The target was the putative 2'-deoxynucleoside 5'-phosphate N-hydrolase 1 from Lactobacillales.

Target sequence: MKIYFAAAIRGGREDRQLYQKLISFLKMNKHQQVLTEHIGSSQLISTRESKLSDKEIRDRDIDLLTQADLVIAETSQPSLGVGYELAQAEQQAKPVIILHRPGKSTLSAMINGTDYFKDKVHQYETLEDAKRVLNSELELVAKQIKNASEEK

Starting minibinder sequence: MSLIGRIVLSLIDILAPLVKEYEKKEDGEEKEKLNEMINAVEDEIMDLAEENEDDEEVRQFMAKFH

A model of the two together, with the target as the first chain:
Amino acid sequence: MKIYFAAAIRGGREDRQLYQKLISFLKMNKHQQVLTEHIGSSQLISTRESKLSDKEIRDRDIDLLTQADLVIAETSQPSLGVGYELAQAEQQAKPVIILHRPGKSTLSAMINGTDYFKDKVHQYETLEDAKRVLNSELELVAKQIKNASEEK
Amino acid sequence: MSLIGRIVLSLIDILAPLVKEYEKKEDGEEKEKLNEMINAVEDEIMDLAEENEDDEEVRQFMAKFH
Repeated sequence: MKIYFAAAIRGGREDRQLYQKLISFLKMNKHQQVLTEHIGSSQLISTRESKLSDKEIRDRDIDLLTQADLVIAETSQPSLGVGYELAQAEQQAKPVIILHRPGKSTLSAMINGTDYFKDKVHQYETLEDAKRVLNSELELVAKQIKNASEEK
Repeated sequence: MSLIGRIVLSLIDILAPLVKEYEKKEDGEEKEKLNEMINAVEDEIMDLAEENEDDEEVRQFMAKFH
């Protein structure tokens, strides 16, 4: 299972470390690959070395999203990038899990009001809560992917 | 170029070979150690950028992020 993990990295060290722990948790299952585990570092390096245009950066990231079997978005820090990635996931009919900390922000009506995301938004407060949500939802998504491939 | 801008670019130059080596390694302890080093260097770059948002070169470089 290829996972596109989307989160805002500009929200401070505490949030970035939370995302790193979530990515590490996802990687504990050897059947799961996180395509974006170092996407921030890759963008820093690409910007430094190759002077990629905005189009090239956007197209590379959306190509990774297109390759993914699942999009996981952490939406607690408002981000135009994460919002755009969720819209692309909807357009491509990708399975989605949305993790949101209500104590951090109010999730945008643009996400909460989208029918495709109904029942895909999971509120959490702690890393352990997020792990419980992911355990349950990843099991369901894995079954859905398996059933789809067998029902050809 | 500002001193802060030069420091950010130098940290990215350290980051590049770590990511390249990480991508070559098979799963195991060495790959996990590289992962930890990559995350630590990225965190320092981002902390420095956030602490220096008034630096024009830092702002322009960081504008490429999601």

All structures and binding changes were computed from modelled complexes, and none was measured.

## Mutant 1

The binder edit F65->L lowered predicted affinity. In the C-terminal loop, leucine kept the phenylalanine's contact with target L44 and also reached Q43. Elsewhere, hydrogen bonds to target Q20 and G12 disappeared, as did the packing of binder F61 against target R48. These losses may have outweighed the local gain.

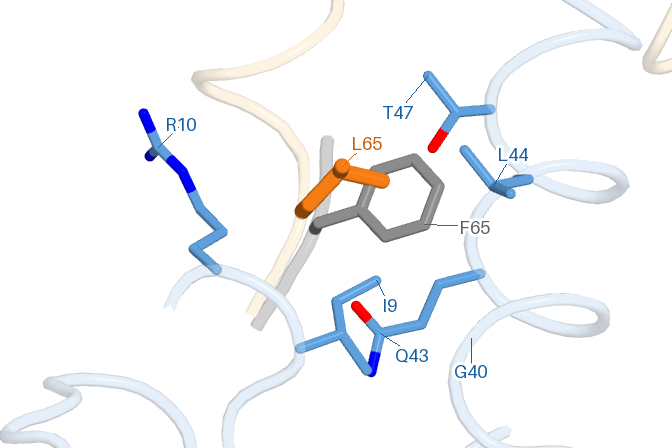
Binder edit F65->L near target Q43 and L44, with the old side chain in gray, the new one in orange and target residues in blue. In every panel, a dashed line is a polar contact in that particular model; the discussion ignores those that don't recur across predictions.

## Mutant 2

Predicted affinity fell with N39->S in helix 2. Asparagine had rested against target Q20, whereas serine hydrogen-bonded to it. Binder D43 meanwhile lost its own bond to target Q20 and its salt bridge to R13, so the smaller side chain apparently gave up more than it supplied.

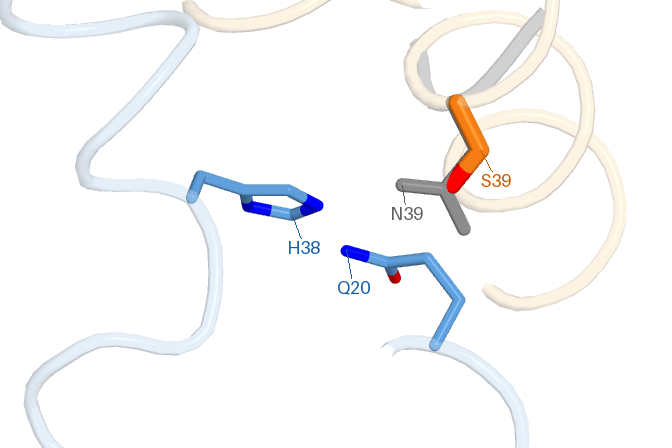
Binder edit N39->S beside target Q20 and H38.

## Mutant 3

L9->Q in helix 1 was expected to reduce affinity greatly. Both side chains lay against target R48, but binder I12 lost contact with target I45, and hydrogen bonds to target Q20 and G12 were lost. A polar amide probably suited the aliphatic stem of arginine less well than leucine did.

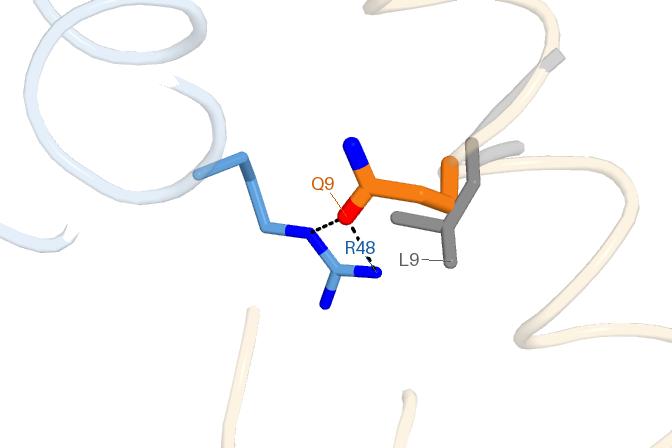
Binder edit L9->Q next to target R48.

## Mutant 4

H66->N left predicted affinity essentially unchanged. The terminal histidine had hydrogen-bonded to target Q43 and D61, while asparagine only grazed a patch including target A7, I9 and S79. Those bonds therefore seemed to contribute little. The starting design remained the parent sequence.

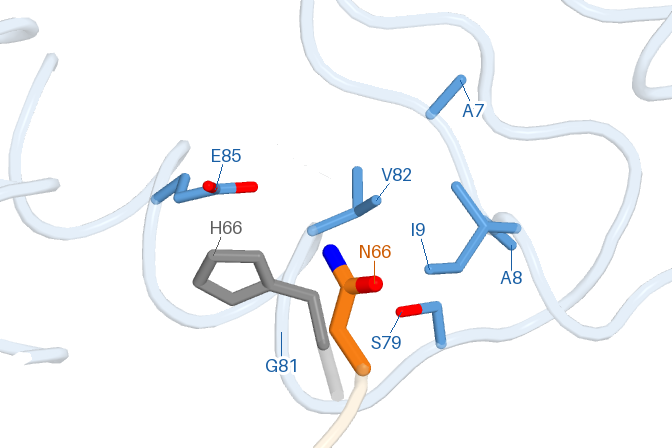
Binder edit H66->N among target A7, I9, S79 and V82.

## Mutant 5

With N39->Y, predicted affinity rose. Tyrosine preserved the contact with target Q20, added packing against H38 and hydrogen-bonded to the backbone of E37. Its long, hydroxyl-tipped ring plausibly spanned a gap that neither asparagine nor serine could fill. This mutant became the parent sequence.

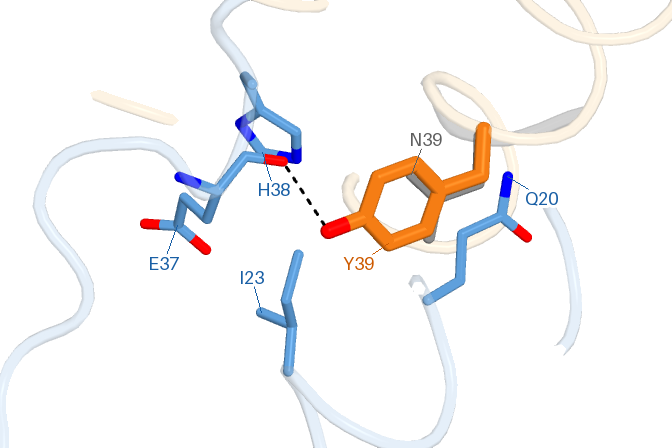
Binder edit N39->Y with target Q20, I23, E37 and H38.

## Mutant 6

I38->M in helix 2 was far inferior to the new parent sequence by the score. Methionine still contacted target H38, but the salt bridge from binder D43 to target R13 and the contact of binder F61 with target R48 were lost. The stiffer, branched isoleucine may have seated the helix better, although the contacts did not explain so large a drop.

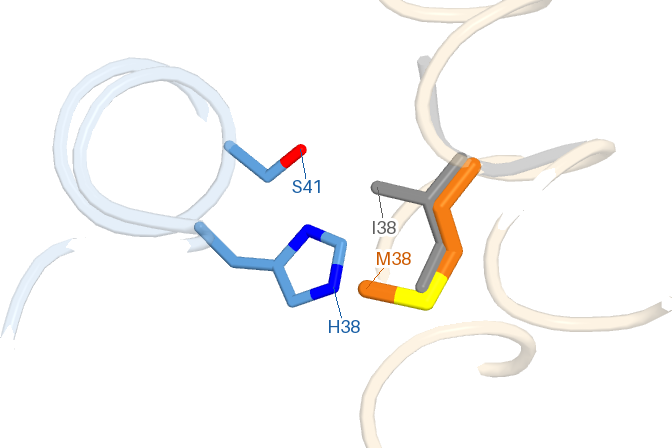
Binder edit I38->M beside target H38 and S41.

## Mutant 7

Predicted affinity fell sharply for L9->N + D13->T + E42->K + K64->L. At target R48, binder N9 made only marginal contact, and binder T13 replaced a salt bridge with a hydrogen bond. Binder K42 lost the glutamate's hydrogen bonds to target S41, while binder L64 exchanged a salt bridge with target D54 for packing against L44. A poorer hold on target R48 was a plausible cause, but no edit was isolated.

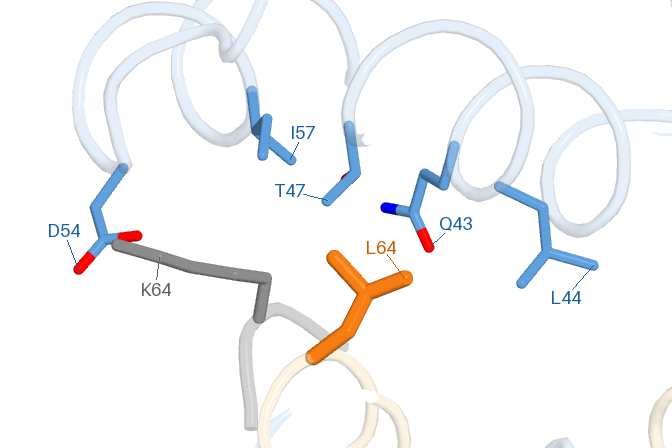
Binder edit K64->L near target L44, T47 and D54.

## Mutant 8

L9->M + A16->L + D43->T + F65->M was level with the parent sequence by the score and was not retained. Binder M9 and L16 maintained packing against target R48 and I45, respectively, and binder M65 additionally reached target T47. Binder T43 gave up salt bridges to target R13 and R16 and a hydrogen bond to Q20. Either these polar contacts were dispensable or new packing offset their loss.

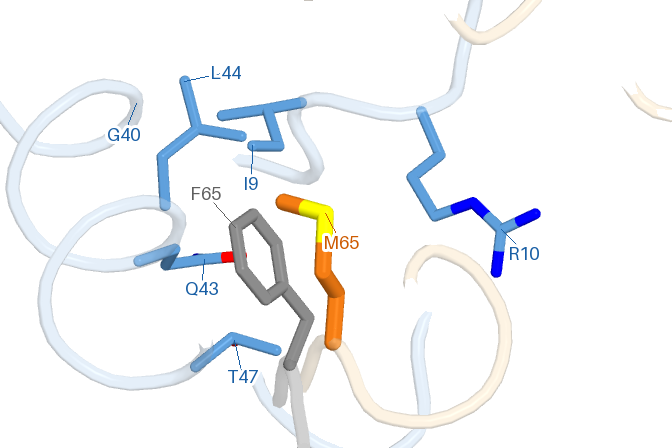
Binder edit F65->M with target I9, Q43, L44 and T47.

## Mutant 9

Predicted affinity was much lower with D13->N in helix 1. Aspartate had formed a salt bridge with target R48, and the mutant could not be placed reliably on the target. Because asparagine is similar in size but neutral, the negative charge was probably what mattered.

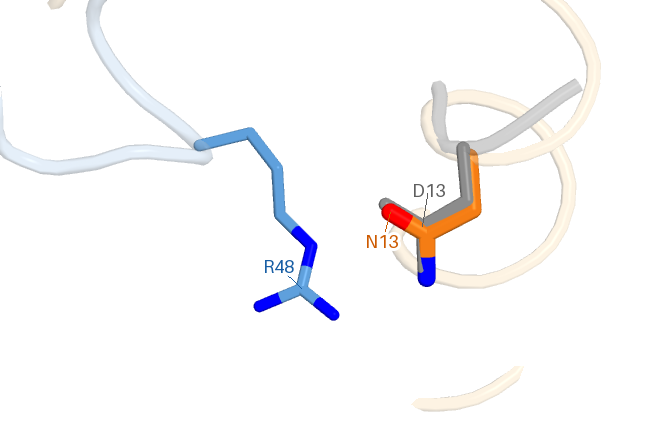
Binder edit D13->N near target R48, with the mutant overlaid on the earlier design's pose.

## Mutant 10

L15->F + D43->S + E44->D + E50->R was expected to reduce affinity severely. Its binding geometry was too uncertain to assign contacts. In the parent sequence, binder L15 lay against target S41 and I45, and the edited acidic residues paired with target R13 or R16. An arginine facing target R16 might have been repelled, but its effect could not be separated from the others.

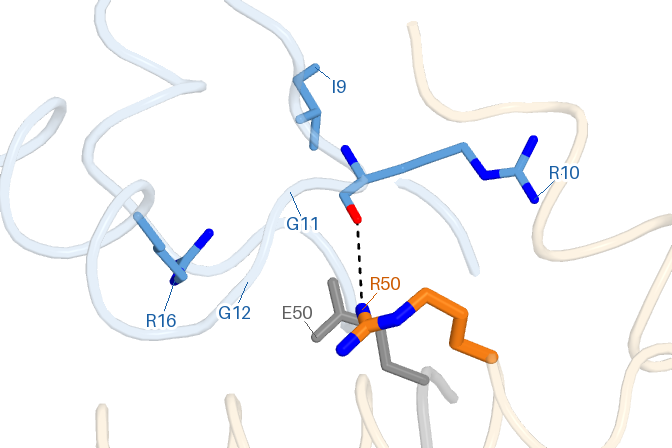
Binder edit E50->R near target R10, G12 and R16.

## Mutant 11

E42->Y + D43->G + D47->W + F65->I was expected to enhance affinity. Binder Y42 replaced hydrogen bonds to target S41 with packing across R16, G40, S41 and L44. Binder G43 and W47 gave up salt bridges to target R13 and R16, although the tryptophan still lay against R13. Binder I65 traded contact with target I9 for T47 and gained a hydrogen bond from its backbone to target R10.

Broad aromatic faces can cover both arginine side chains and nonpolar surface, which may have outweighed the lost charge pairs. The gain belonged to the combination, and all four edits were carried into the parent sequence.

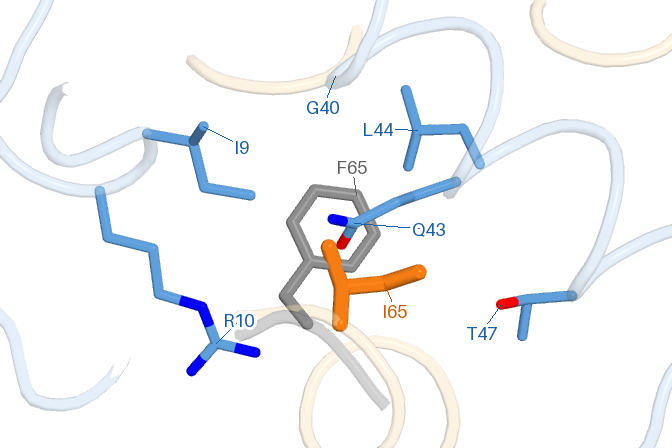
Binder edit F65->I with target R10, Q43, L44 and T47.

## Mutant 12

Against the updated parent sequence, V19->P + I38->L + Y39->L + E50->S had far lower predicted affinity. No dependable complex emerged. The original residues had contacted target I45, the region around H38, and G12 and R16. Proline may have distorted helix 1, and leucine lacked the hydroxyl of binder Y39, but the individual effects were unresolved.

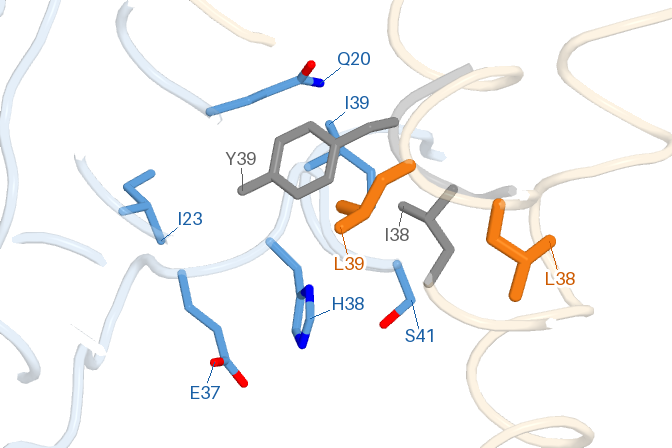
Binder edits Y39->L + I38->L near target Q20, E37 and H38.

## Mutant 13

I12->V + Y22->F + N35->L + Y42->L caused a large fall in predicted affinity. Binder V12 kept the isoleucine's partners, but F22 lost hydrogen bonds to target K27 and E37, and binder L35 lost the bond to target H38. Binder L42 only skimmed the surface where tyrosine had packed. The loss of both polar anchoring and aromatic coverage probably contributed.

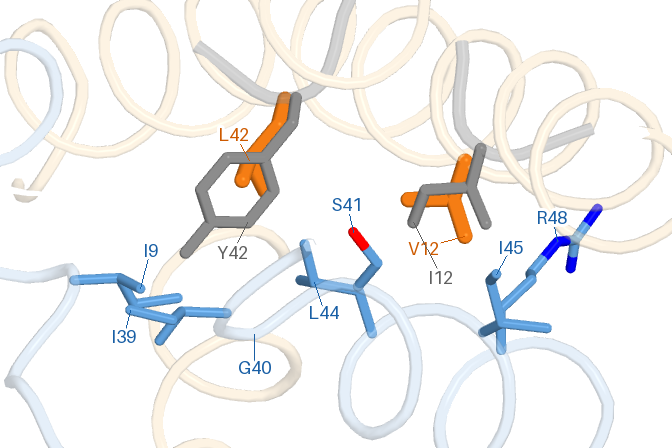
Binder edits Y42->L + I12->V with target S41, L44, I45 and R48.

## Mutant 14

F61->M in helix 3 was inferior by the score. Phenylalanine had rested against target T47 and R48, whereas methionine found no lasting partner. Binder K64 regained its salt bridge to target D54, but this apparently did not compensate for the missing ring and for packing lost at binder Y42, M46 and I65.

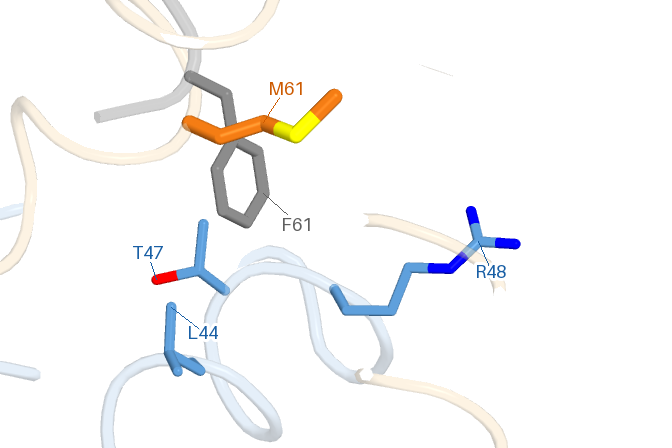
Binder edit F61->M beside target L44, T47 and R48.

## Mutant 15

Predicted affinity held steady with L9->M + A63->L + K64->E + I65->M, and the parent sequence was kept. The methionines preserved packing against target R48 and against Q43, L44 and T47, although the backbone bond from binder position 65 to target R10 was lost. Binder L63 and E64 made little or no contact, suggesting that these positions were peripheral.

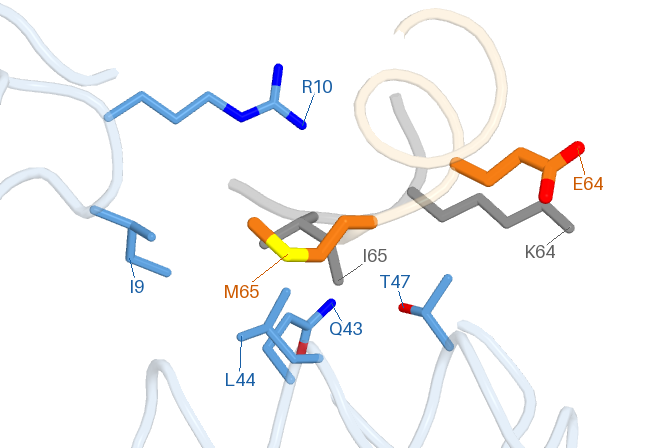
Binder edits I65->M + K64->E near target R10, Q43, L44 and T47.

## Mutant 16

A16->Y in helix 1 gave lower predicted affinity. Tyrosine contacted target I45 just as alanine had, and binder I65 gained contact with target I9, so the contacts did not explain the decline. Leucine had been tolerated here in a combination, which argued against a strict need for a small residue.

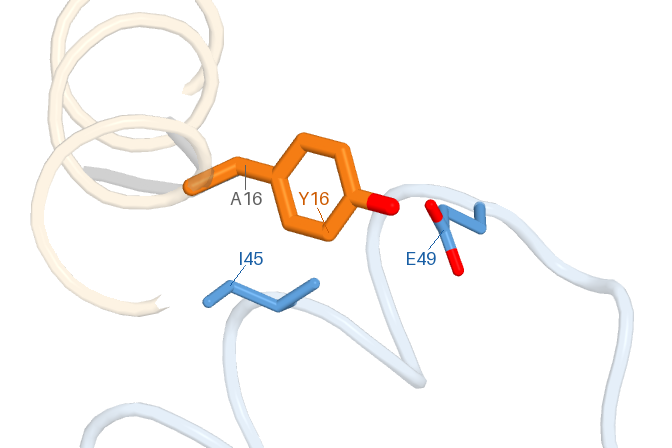
Binder edit A16->Y next to target I45 and E49.

## Mutant 17

L15->F + A16->D + E50->W + F61->L was greatly inferior by the score, and its position on the target could not be predicted with confidence. The edits changed residues that had packed around target I45 and R48 and removed the acid that paired with target R16. A charge beside nonpolar target I45 may have been costly, although any of the edits could have contributed.

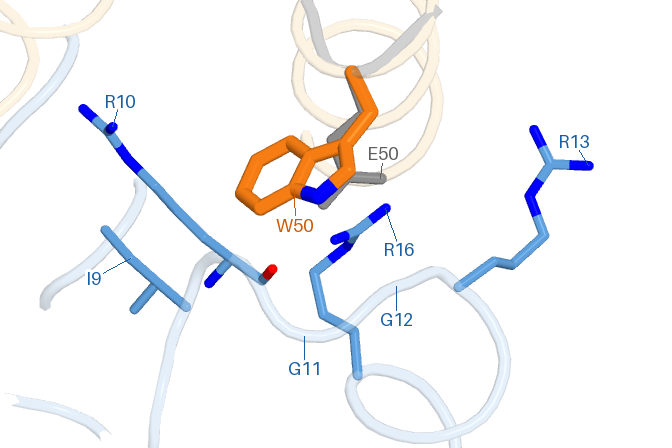
Binder edit E50->W near target G12, R13 and R16, with the mutant overlaid on the earlier design's pose.

## Final design and target preferences

Mutant 11 was the best overall. It carried N39->Y + E42->Y + D43->G + D47->W + F65->I, had much higher predicted affinity than the starting design, and formed a confidently modelled interface.

Final sequence: MSLIGRIVLSLIDILAPLVKEYEKKEDGEEKEKLNEMIYAVYGEIMWLAEENEDDEEVRQFMAKIH

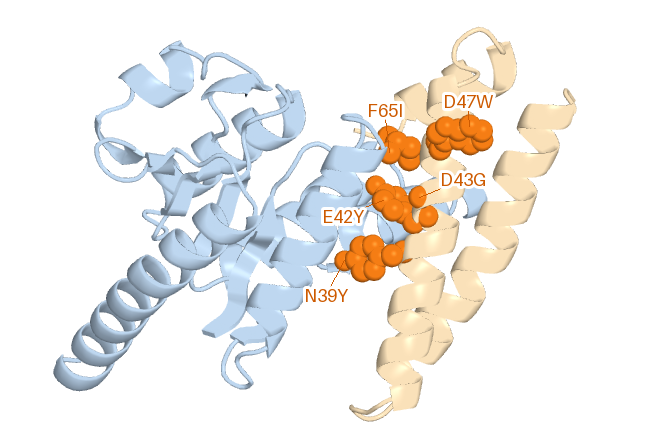
The final complex, with the target in pale blue, the binder in pale orange and side chains that differ from the start as orange spheres.

Around target R48, the predictions favored a binder with nonpolar leucine or methionine at position 9, a negative charge at 13 and phenylalanine at 61. Near target H38, they favored isoleucine at binder position 38 and tyrosine at 39. Single edits showed that each of these positions mattered.

Less direct evidence, from combined edits and contacts, favored aromatic binder residues at 42 and 47 against target R16 and R13, and nonpolar residues at binder positions 12, 15, 19, 46 and 65 around target L44 and I45. It also supported retaining the hydrogen bonds of binder Y22 and N35 and the charge of E50. The salt bridges of binder positions 43, 47 and 64 appeared replaceable.

The predictions argued against a polar residue at binder position 9, neutralizing 13, tyrosine at 16, serine at 39, methionine at 38 or 61, and leucine at 65.